# Side-chain swaps in a nanobody against a DUF6894 protein

The target is a DUF6894 domain-containing protein from the Rhizobium/Agrobacterium group: MSSFQFRFWDRDGAVATDEIYEFRDLFAAVDEAKLVLAEMVLDGIPAKSGDVMAVEVVNADGVIAAKVGLTLSVDYPSA

The starting binder is a nanobody: EVQLVESGGGLVQAGGSLRLSCVASGINSRMYAAAWYRQPPGNERDWVATIMVSYIEYADSVKGRFTVSRDNAKNTLYLQMNSLEPEDTATYYCWDKIRQIWGQGTLVTVSS

In silico complex, binder last:
Amino acid sequence: MSSFQFRFWDRDGAVATDEIYEFRDLFAAVDEAKLVLAEMVLDGIPAKSGDVMAVEVVNADGVIAAKVGLTLSVDYPSA
Amino acid sequence: EVQLVESGGGLVQAGGSLRLSCVASGINSRMYAAAWYRQPPGNERDWVATIMVSYIEYADSVKGRFTVSRDNAKNTLYLQMNSLEPEDTATYYCWDKIRQIWGQGTLVTVSS
Repeated sequence: MSSFQFRFWDRDGAVATDEIYEFRDLFAAVDEAKLVLAEMVLDGIPAKSGDVMAVEVVNADGVIAAKVGLTLSVDYPSA
Repeated sequence: EVQLVESGGGLVQAGGSLRLSCVASGINSRMYAAAWYRQPPGNERDWVATIMVSYIEYADSVKGRFTVSRDNAKNTLYLQMNSLEPEDTATYYCWDKIRQIWGQGTLVTVSS
């Protein structure tokens, strides 16, 4: 088991939980971060083209070990 | 604005069970990083359980007796409390870690 923290990023800023989460490894923590990111999309974030959101996975040494992100894009070809 | 409302508290005999609910209301009110806390009479608020999407963790004092779950269709967090003891007596609060808001609390009293 390894300890991680999460930072949630959207257009309104970053929210870090001060809670430490225990996962088997970094890949398990990244998998949870992906699920959280999907829930953020379902909550109506991101909303417009160019919007960015991410979940940063921070290890026990305080280093960002992964950033799981997405950018919404809307392309209107041949307009 | 998002509001959290806990319910399901009450008086129960030791060894009994209760299920608490925390309903999030308002636009964009999905709870994808949340926790349950409790405040025993005359004491500080203590952590009980944490839930994200698939991640769940419990305080040692409730592990094996309490279960946290979520119903996304109802935007509701649950705390199933089994094998209740008098020391579980407290006001129980849900906490949305993303929006940093507390519910109003629901009182649980466990009689011996």

The site combines an acidic helix (target Glu32, Glu39 and Asp43, interspersed with Leu35, Val36 and Met40), aromatic strand residues (Phe6, Phe8, Tyr21 and Phe23) and a loop carrying Asp18 and Glu19. The binder's CDR1 meets the helix, CDR2 spans helix and strands, and CDR3 reaches target Phe8, Glu19 and Asp43.

Numbering is sequential along each chain, and swaps always refer to the binder. All structures and binding changes here are computed, not measured. The starting design is our first lead.

## Arg30Tyr and Tyr55Met

It would seem that Arg30Tyr with Tyr55Met leaves predicted affinity lower. The binder gives up Arg30's salt bridge to target Glu39 and Tyr55's ring against target Tyr21 and Phe23. The mutant cannot be placed reliably, and either loss could be responsible.

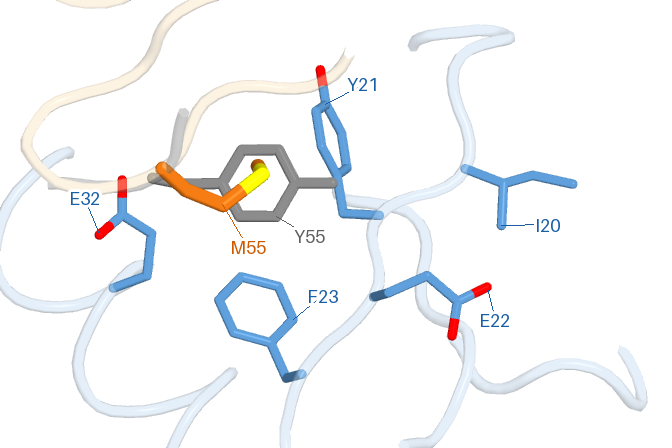
Tyr55Met near target Tyr21, Phe23 and Glu32, with the old side chain gray, the new one orange and target residues blue. Dashes in these pictures mark polar contacts in a single prediction; the description keeps to bonds found in a majority of the models.

## Ser54Thr

With Ser54Thr, the modelled association seems to hold. Threonine retains the hydroxyl, so side chain and backbone still hydrogen-bond to target Glu32. Added contact with target Leu35 brings no evident benefit, and the swap is set aside.

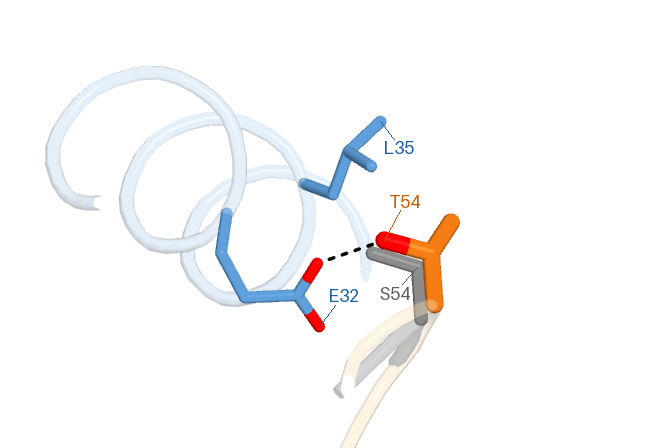
Ser54Thr beside target Glu32 and Leu35.

## Asn28Asp and Tyr32His

For the mutant carrying Asn28Asp and Tyr32His, predicted association is on par with the current lead, which stays. Binder His32 hydrogen-bonds to target Glu39 and Asp43 but leaves Val36, while binder Asp28 puts a negative charge near target Asp43. Gains and costs may cancel.

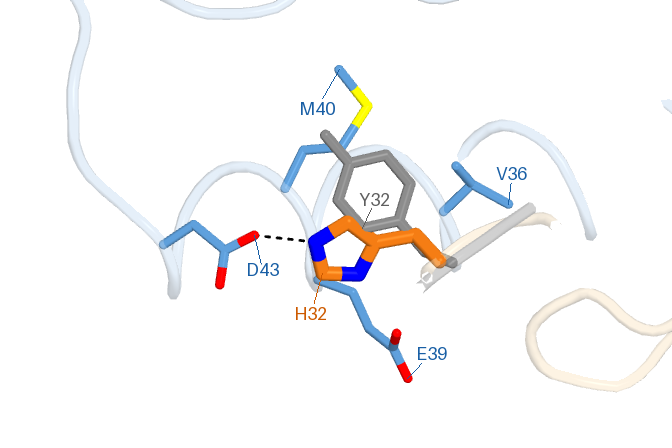
Tyr32His among target Val36, Glu39, Met40 and Asp43.

## Tyr32Arg, Met52Arg, Ser54Ile and Tyr55Trp

The computed effect of Tyr32Arg, Met52Arg, Ser54Ile and Tyr55Trp is negative. No dependable pose emerges. Arginine may be ill-suited to binder Met52's place against target Phe6, Tyr21 and Val36, and isoleucine lacks a hydroxyl for target Glu32, but no swap is isolated.

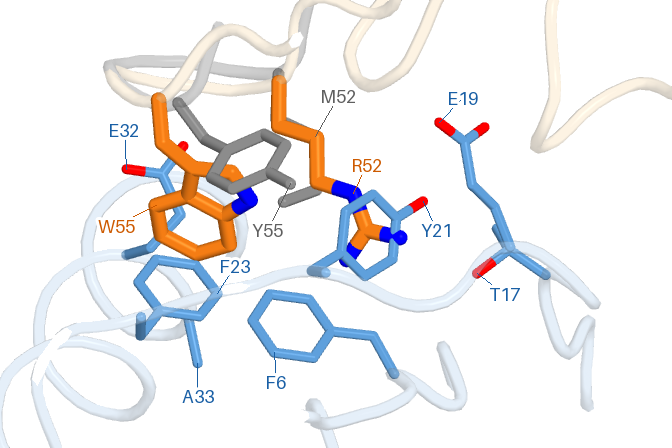
Tyr55Trp and Met52Arg laid onto the earlier design's pose, near target Phe6, Tyr21, Phe23 and Glu32.

## Tyr32Val

The sequence containing Tyr32Val is predicted to bind more tightly and becomes the current lead. Valine still touches target Val36, Glu39 and Met40, but no longer Asp43. Binder Ile98 now reaches target Met40, suggesting that the smaller side chain lets nonpolar surfaces settle together.

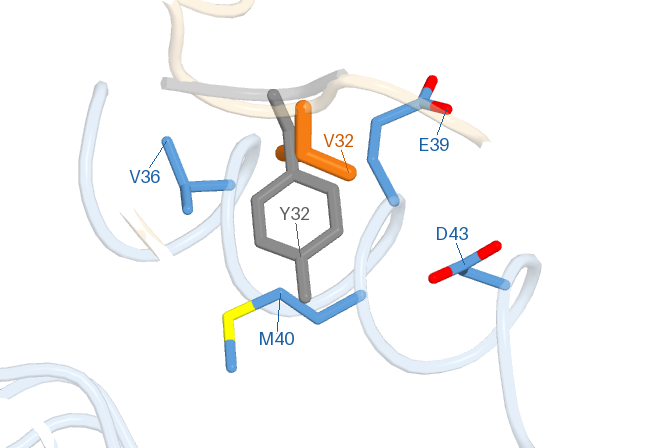
Tyr32Val beside target Val36, Glu39, Met40 and Asp43.

## Arg30Tyr

It would seem that Arg30Tyr leaves computed affinity lower. The salt bridge to target Glu39 becomes a neutral hydrogen bond, and this position loses contact with target Asp43. Although binder Asn28 and Ser29 make new contacts there, the acidic helix apparently prefers a positive partner.

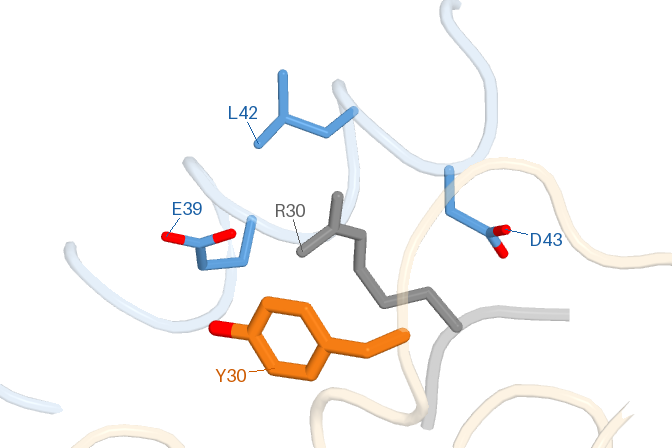
Arg30Tyr near target Glu39, Leu42 and Asp43.

## Met52Lys, Val53Lys, Lys97Tyr and Gln100Met

With Met52Lys, Val53Lys, Lys97Tyr and Gln100Met, the modelled association seems to deteriorate sharply, leaving no trustworthy pose. Lysines replace nonpolar residues that covered target Phe6, Leu35 and Val36, and burying charge is generally costly. Tyrosine also cannot keep the salt bridge to target Glu19, so the cause remains open.

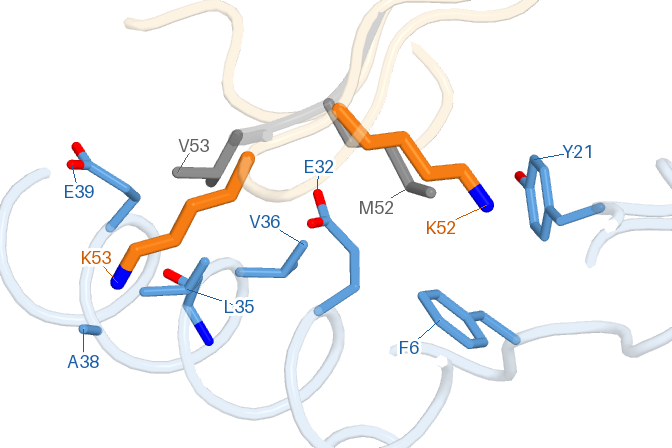
Val53Lys and Met52Lys laid onto the earlier design's pose, near target Phe6, Glu32, Leu35 and Val36.

## Lys97Leu

For the mutant carrying Lys97Leu, predicted association matches the current lead, which stays. Leucine rests against target Glu19 and Tyr21 as lysine did, without the salt bridge to Glu19. That bridge apparently offers little net advantage.

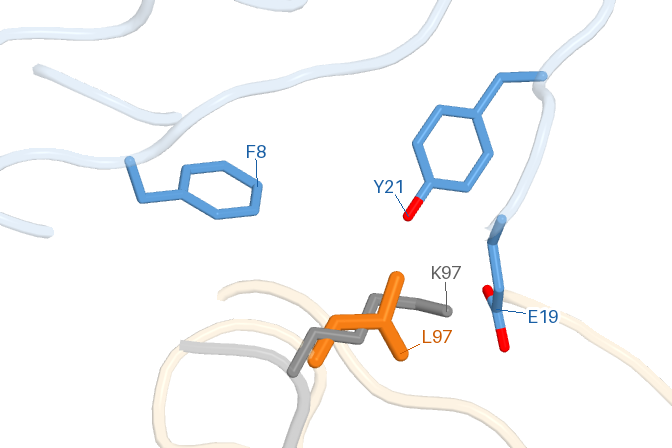
Lys97Leu near target Phe8, Glu19 and Tyr21.

## Tyr55Arg

The computed effect of Tyr55Arg is strongly negative. Tyrosine lay against target Tyr21, Phe23 and Glu32, whereas the mutant has no reliable placement. Despite the nearby acids, this position seems to need a ring more than a positive charge.

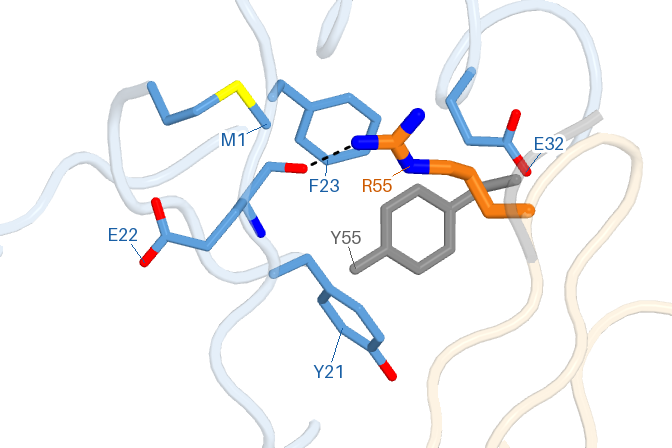
Tyr55Arg near target Tyr21, Glu22, Phe23 and Glu32.

## Ser54Thr and Ile98Leu

The sequence containing Ser54Thr and Ile98Leu is predicted to bind more tightly, and both swaps carry forward. Binder Thr54 keeps the hydrogen bonds to target Glu32, and binder Leu98 meets target Phe8 and Met40 as isoleucine did. These unchanged contacts do not explain the gain.

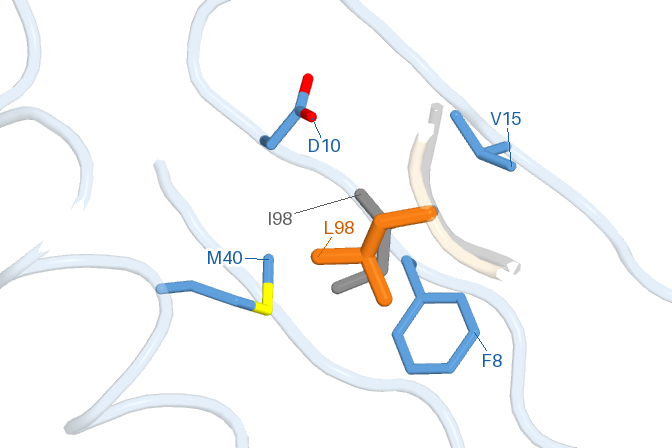
Ile98Leu near target Phe8, Val15 and Met40.

## Asn28Asp, Val53Leu, Lys97Tyr and Arg99Met

It would seem that Asn28Asp, Val53Leu, Lys97Tyr and Arg99Met leave predicted affinity far lower. The pose is uncertain. The binder loses the charges that paired with target Glu19 and Asp43 and gains an acid where it faced Asp43. Leucine might also crowd the helix around target Leu35 and Val36.

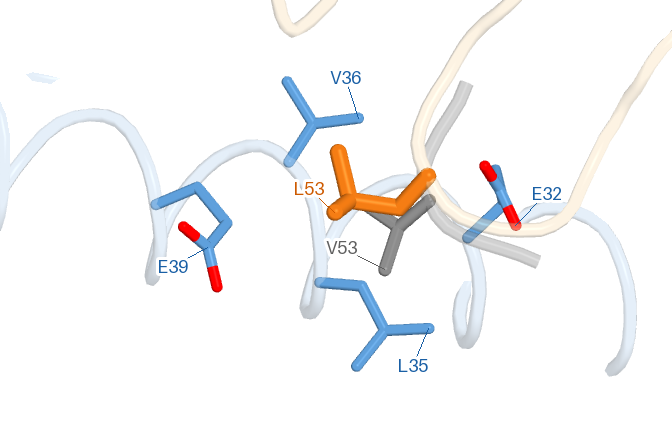
Val53Leu beside target Glu32, Leu35, Val36 and Glu39.

## Val32Tyr, Glu57Gln, Lys97Glu and Gln100Lys

With Val32Tyr, Glu57Gln, Lys97Glu and Gln100Lys, the modelled association seems to improve, making this mutant the current lead. Binder Lys100 forms a salt bridge with target Asp18, and binder Glu97 hydrogen-bonds to the backbone of target Asp18 and Glu19 despite their like charges.

The restored binder Tyr32 hydrogen-bonds to target Asp43, while binder Gln57 removes a negative charge near target Glu22 without making steady contact. In the framework, binder Tyr37 and Arg70 engage target Glu19 and Glu39, respectively. The credit belongs to the combination.

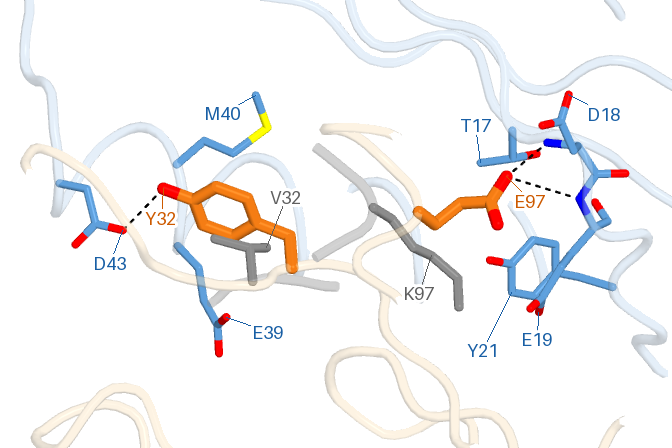
Lys97Glu and Val32Tyr with target Asp18, Glu19, Glu39, Met40 and Asp43.

## Thr54Ser, Glu97Lys, Leu98Ile and Lys100Gln

For the mutant carrying Thr54Ser, Glu97Lys, Leu98Ile and Lys100Gln, predicted association is strongly disfavored relative to the current lead. Binder positions 54 and 98 keep their partners. Binder Lys97 regains its salt bridge to target Glu19, but the bridge to target Asp18 and the backbone bonds along that loop disappear, plausibly explaining the drop.

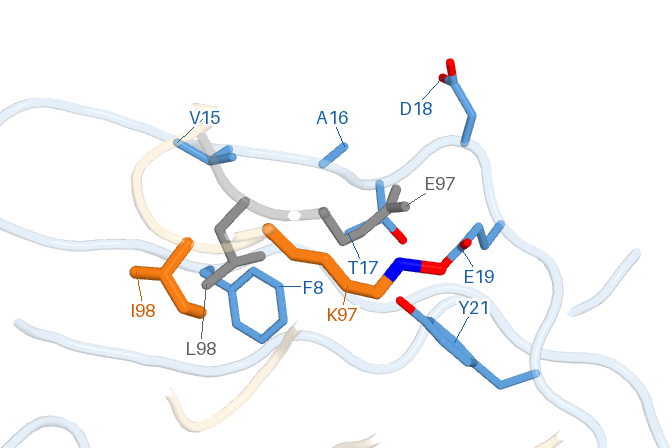
Glu97Lys and Leu98Ile near target Phe8, Asp18, Glu19 and Tyr21.

## Ala35Gly and Leu98Ile

The computed effect of Ala35Gly with Leu98Ile is neutral, so neither is kept. Glycine gives up only a glancing contact with target Glu19, and isoleucine still meets target Phe8. Either branched side chain seems acceptable at binder position 98 in this setting.

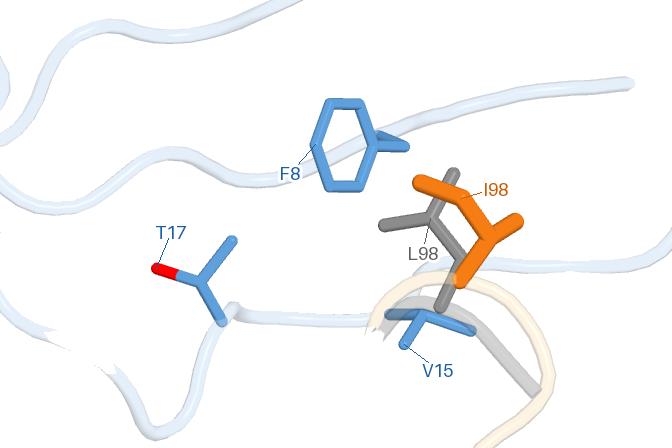
Leu98Ile near target Phe8, Val15 and Thr17.

## Met52Ile and Glu97Ser

The sequence containing Met52Ile and Glu97Ser is predicted to bind about as tightly, and the current lead stays. Isoleucine preserves methionine's contacts with target Phe6, Tyr21 and Glu32. Serine trades glutamate's backbone bonds and charge repulsion for a hydrogen bond to target Glu19, suggesting that binder Glu97 is replaceable.

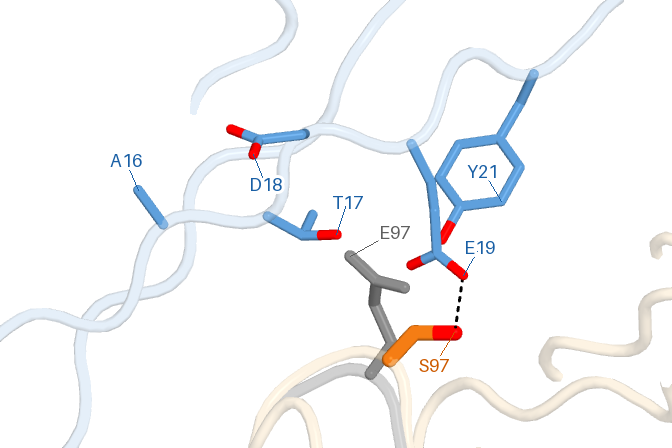
Glu97Ser beside target Thr17, Asp18 and Glu19.

## Trp95Arg and Glu97Leu

It would seem that Trp95Arg with Glu97Leu leaves modelled affinity lower. Tryptophan only grazed target Asp18 and Glu19, and arginine finds no steady partner. Leucine touches target Glu19 and Tyr21 but loses the backbone hydrogen bonds. Since leucine was tolerated here earlier, either the changed surroundings or binder Arg95 may be responsible.

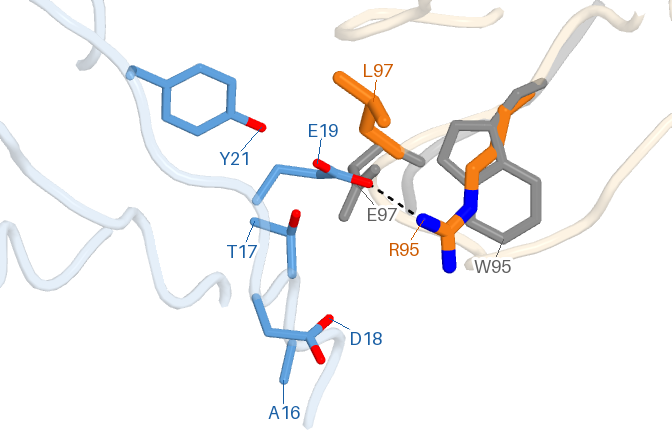
Glu97Leu and Trp95Arg near target Asp18, Glu19 and Tyr21.

## Ala33Val and Tyr55Phe

With Ala33Val and Tyr55Phe, the predicted association seems to improve, and both carry forward. Alanine merely brushed target Tyr21, whereas valine reaches target Phe8. Phenylalanine loses the hydrogen bond to the backbone of target Glu22 but keeps the ring against target Tyr21 and Phe23. Binder Thr50 switches its hydrogen bond from target Glu19 to Tyr21. Better nonpolar packing is a plausible reason, though neither swap is tested alone.

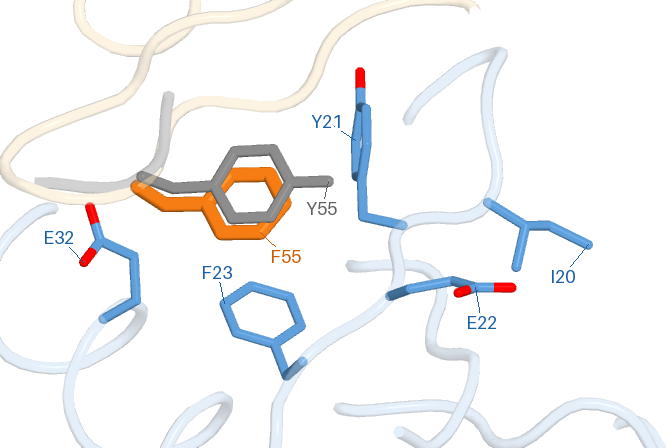
Tyr55Phe beside target Tyr21, Glu22, Phe23 and Glu32.

## The resulting design

The Ala33Val and Tyr55Phe mutant is the best overall, with a confidently modelled interface and far better predicted binding than the start. It also carries Ser54Thr, Glu57Gln, Lys97Glu, Ile98Leu and Gln100Lys.

Its sequence is: EVQLVESGGGLVQAGGSLRLSCVASGINSRMYVAAWYRQPPGNERDWVATIMVTFIQYADSVKGRFTVSRDNAKNTLYLQMNSLEPEDTATYYCWDELRKIWGQGTLVTVSS

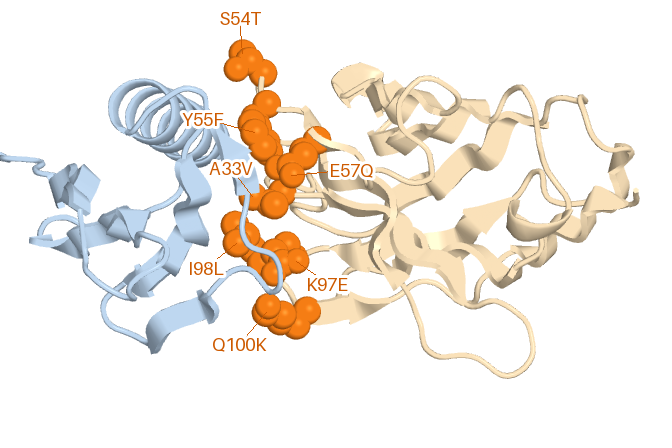
The final complex, with the target pale blue, the binder pale orange and side chains that differ from the start as orange spheres.

## What this target wants

The predictions favor a nonpolar center: an aromatic ring at binder position 55 against target Tyr21 and Phe23, methionine or isoleucine at binder 52, valine at binder 53, and branched side chains at binder 33 and 98 against target Phe8. Binder position 54 suits serine or threonine, whose hydroxyl bonds to target Glu32.

Around that center, they favor binder Arg30 facing target Glu39 and Asp43 and, on evidence from combined swaps, binder Lys100 facing target Asp18. Binder positions 32 and 97 accept several side chains, depending on their surroundings.

Avoid trading binder Arg30 for tyrosine or adding positive charge merely because the target is acidic. Every mutant with arginine or lysine at binder position 52, 53 or 55 is predicted to bind worse, although only Tyr55Arg isolates the effect.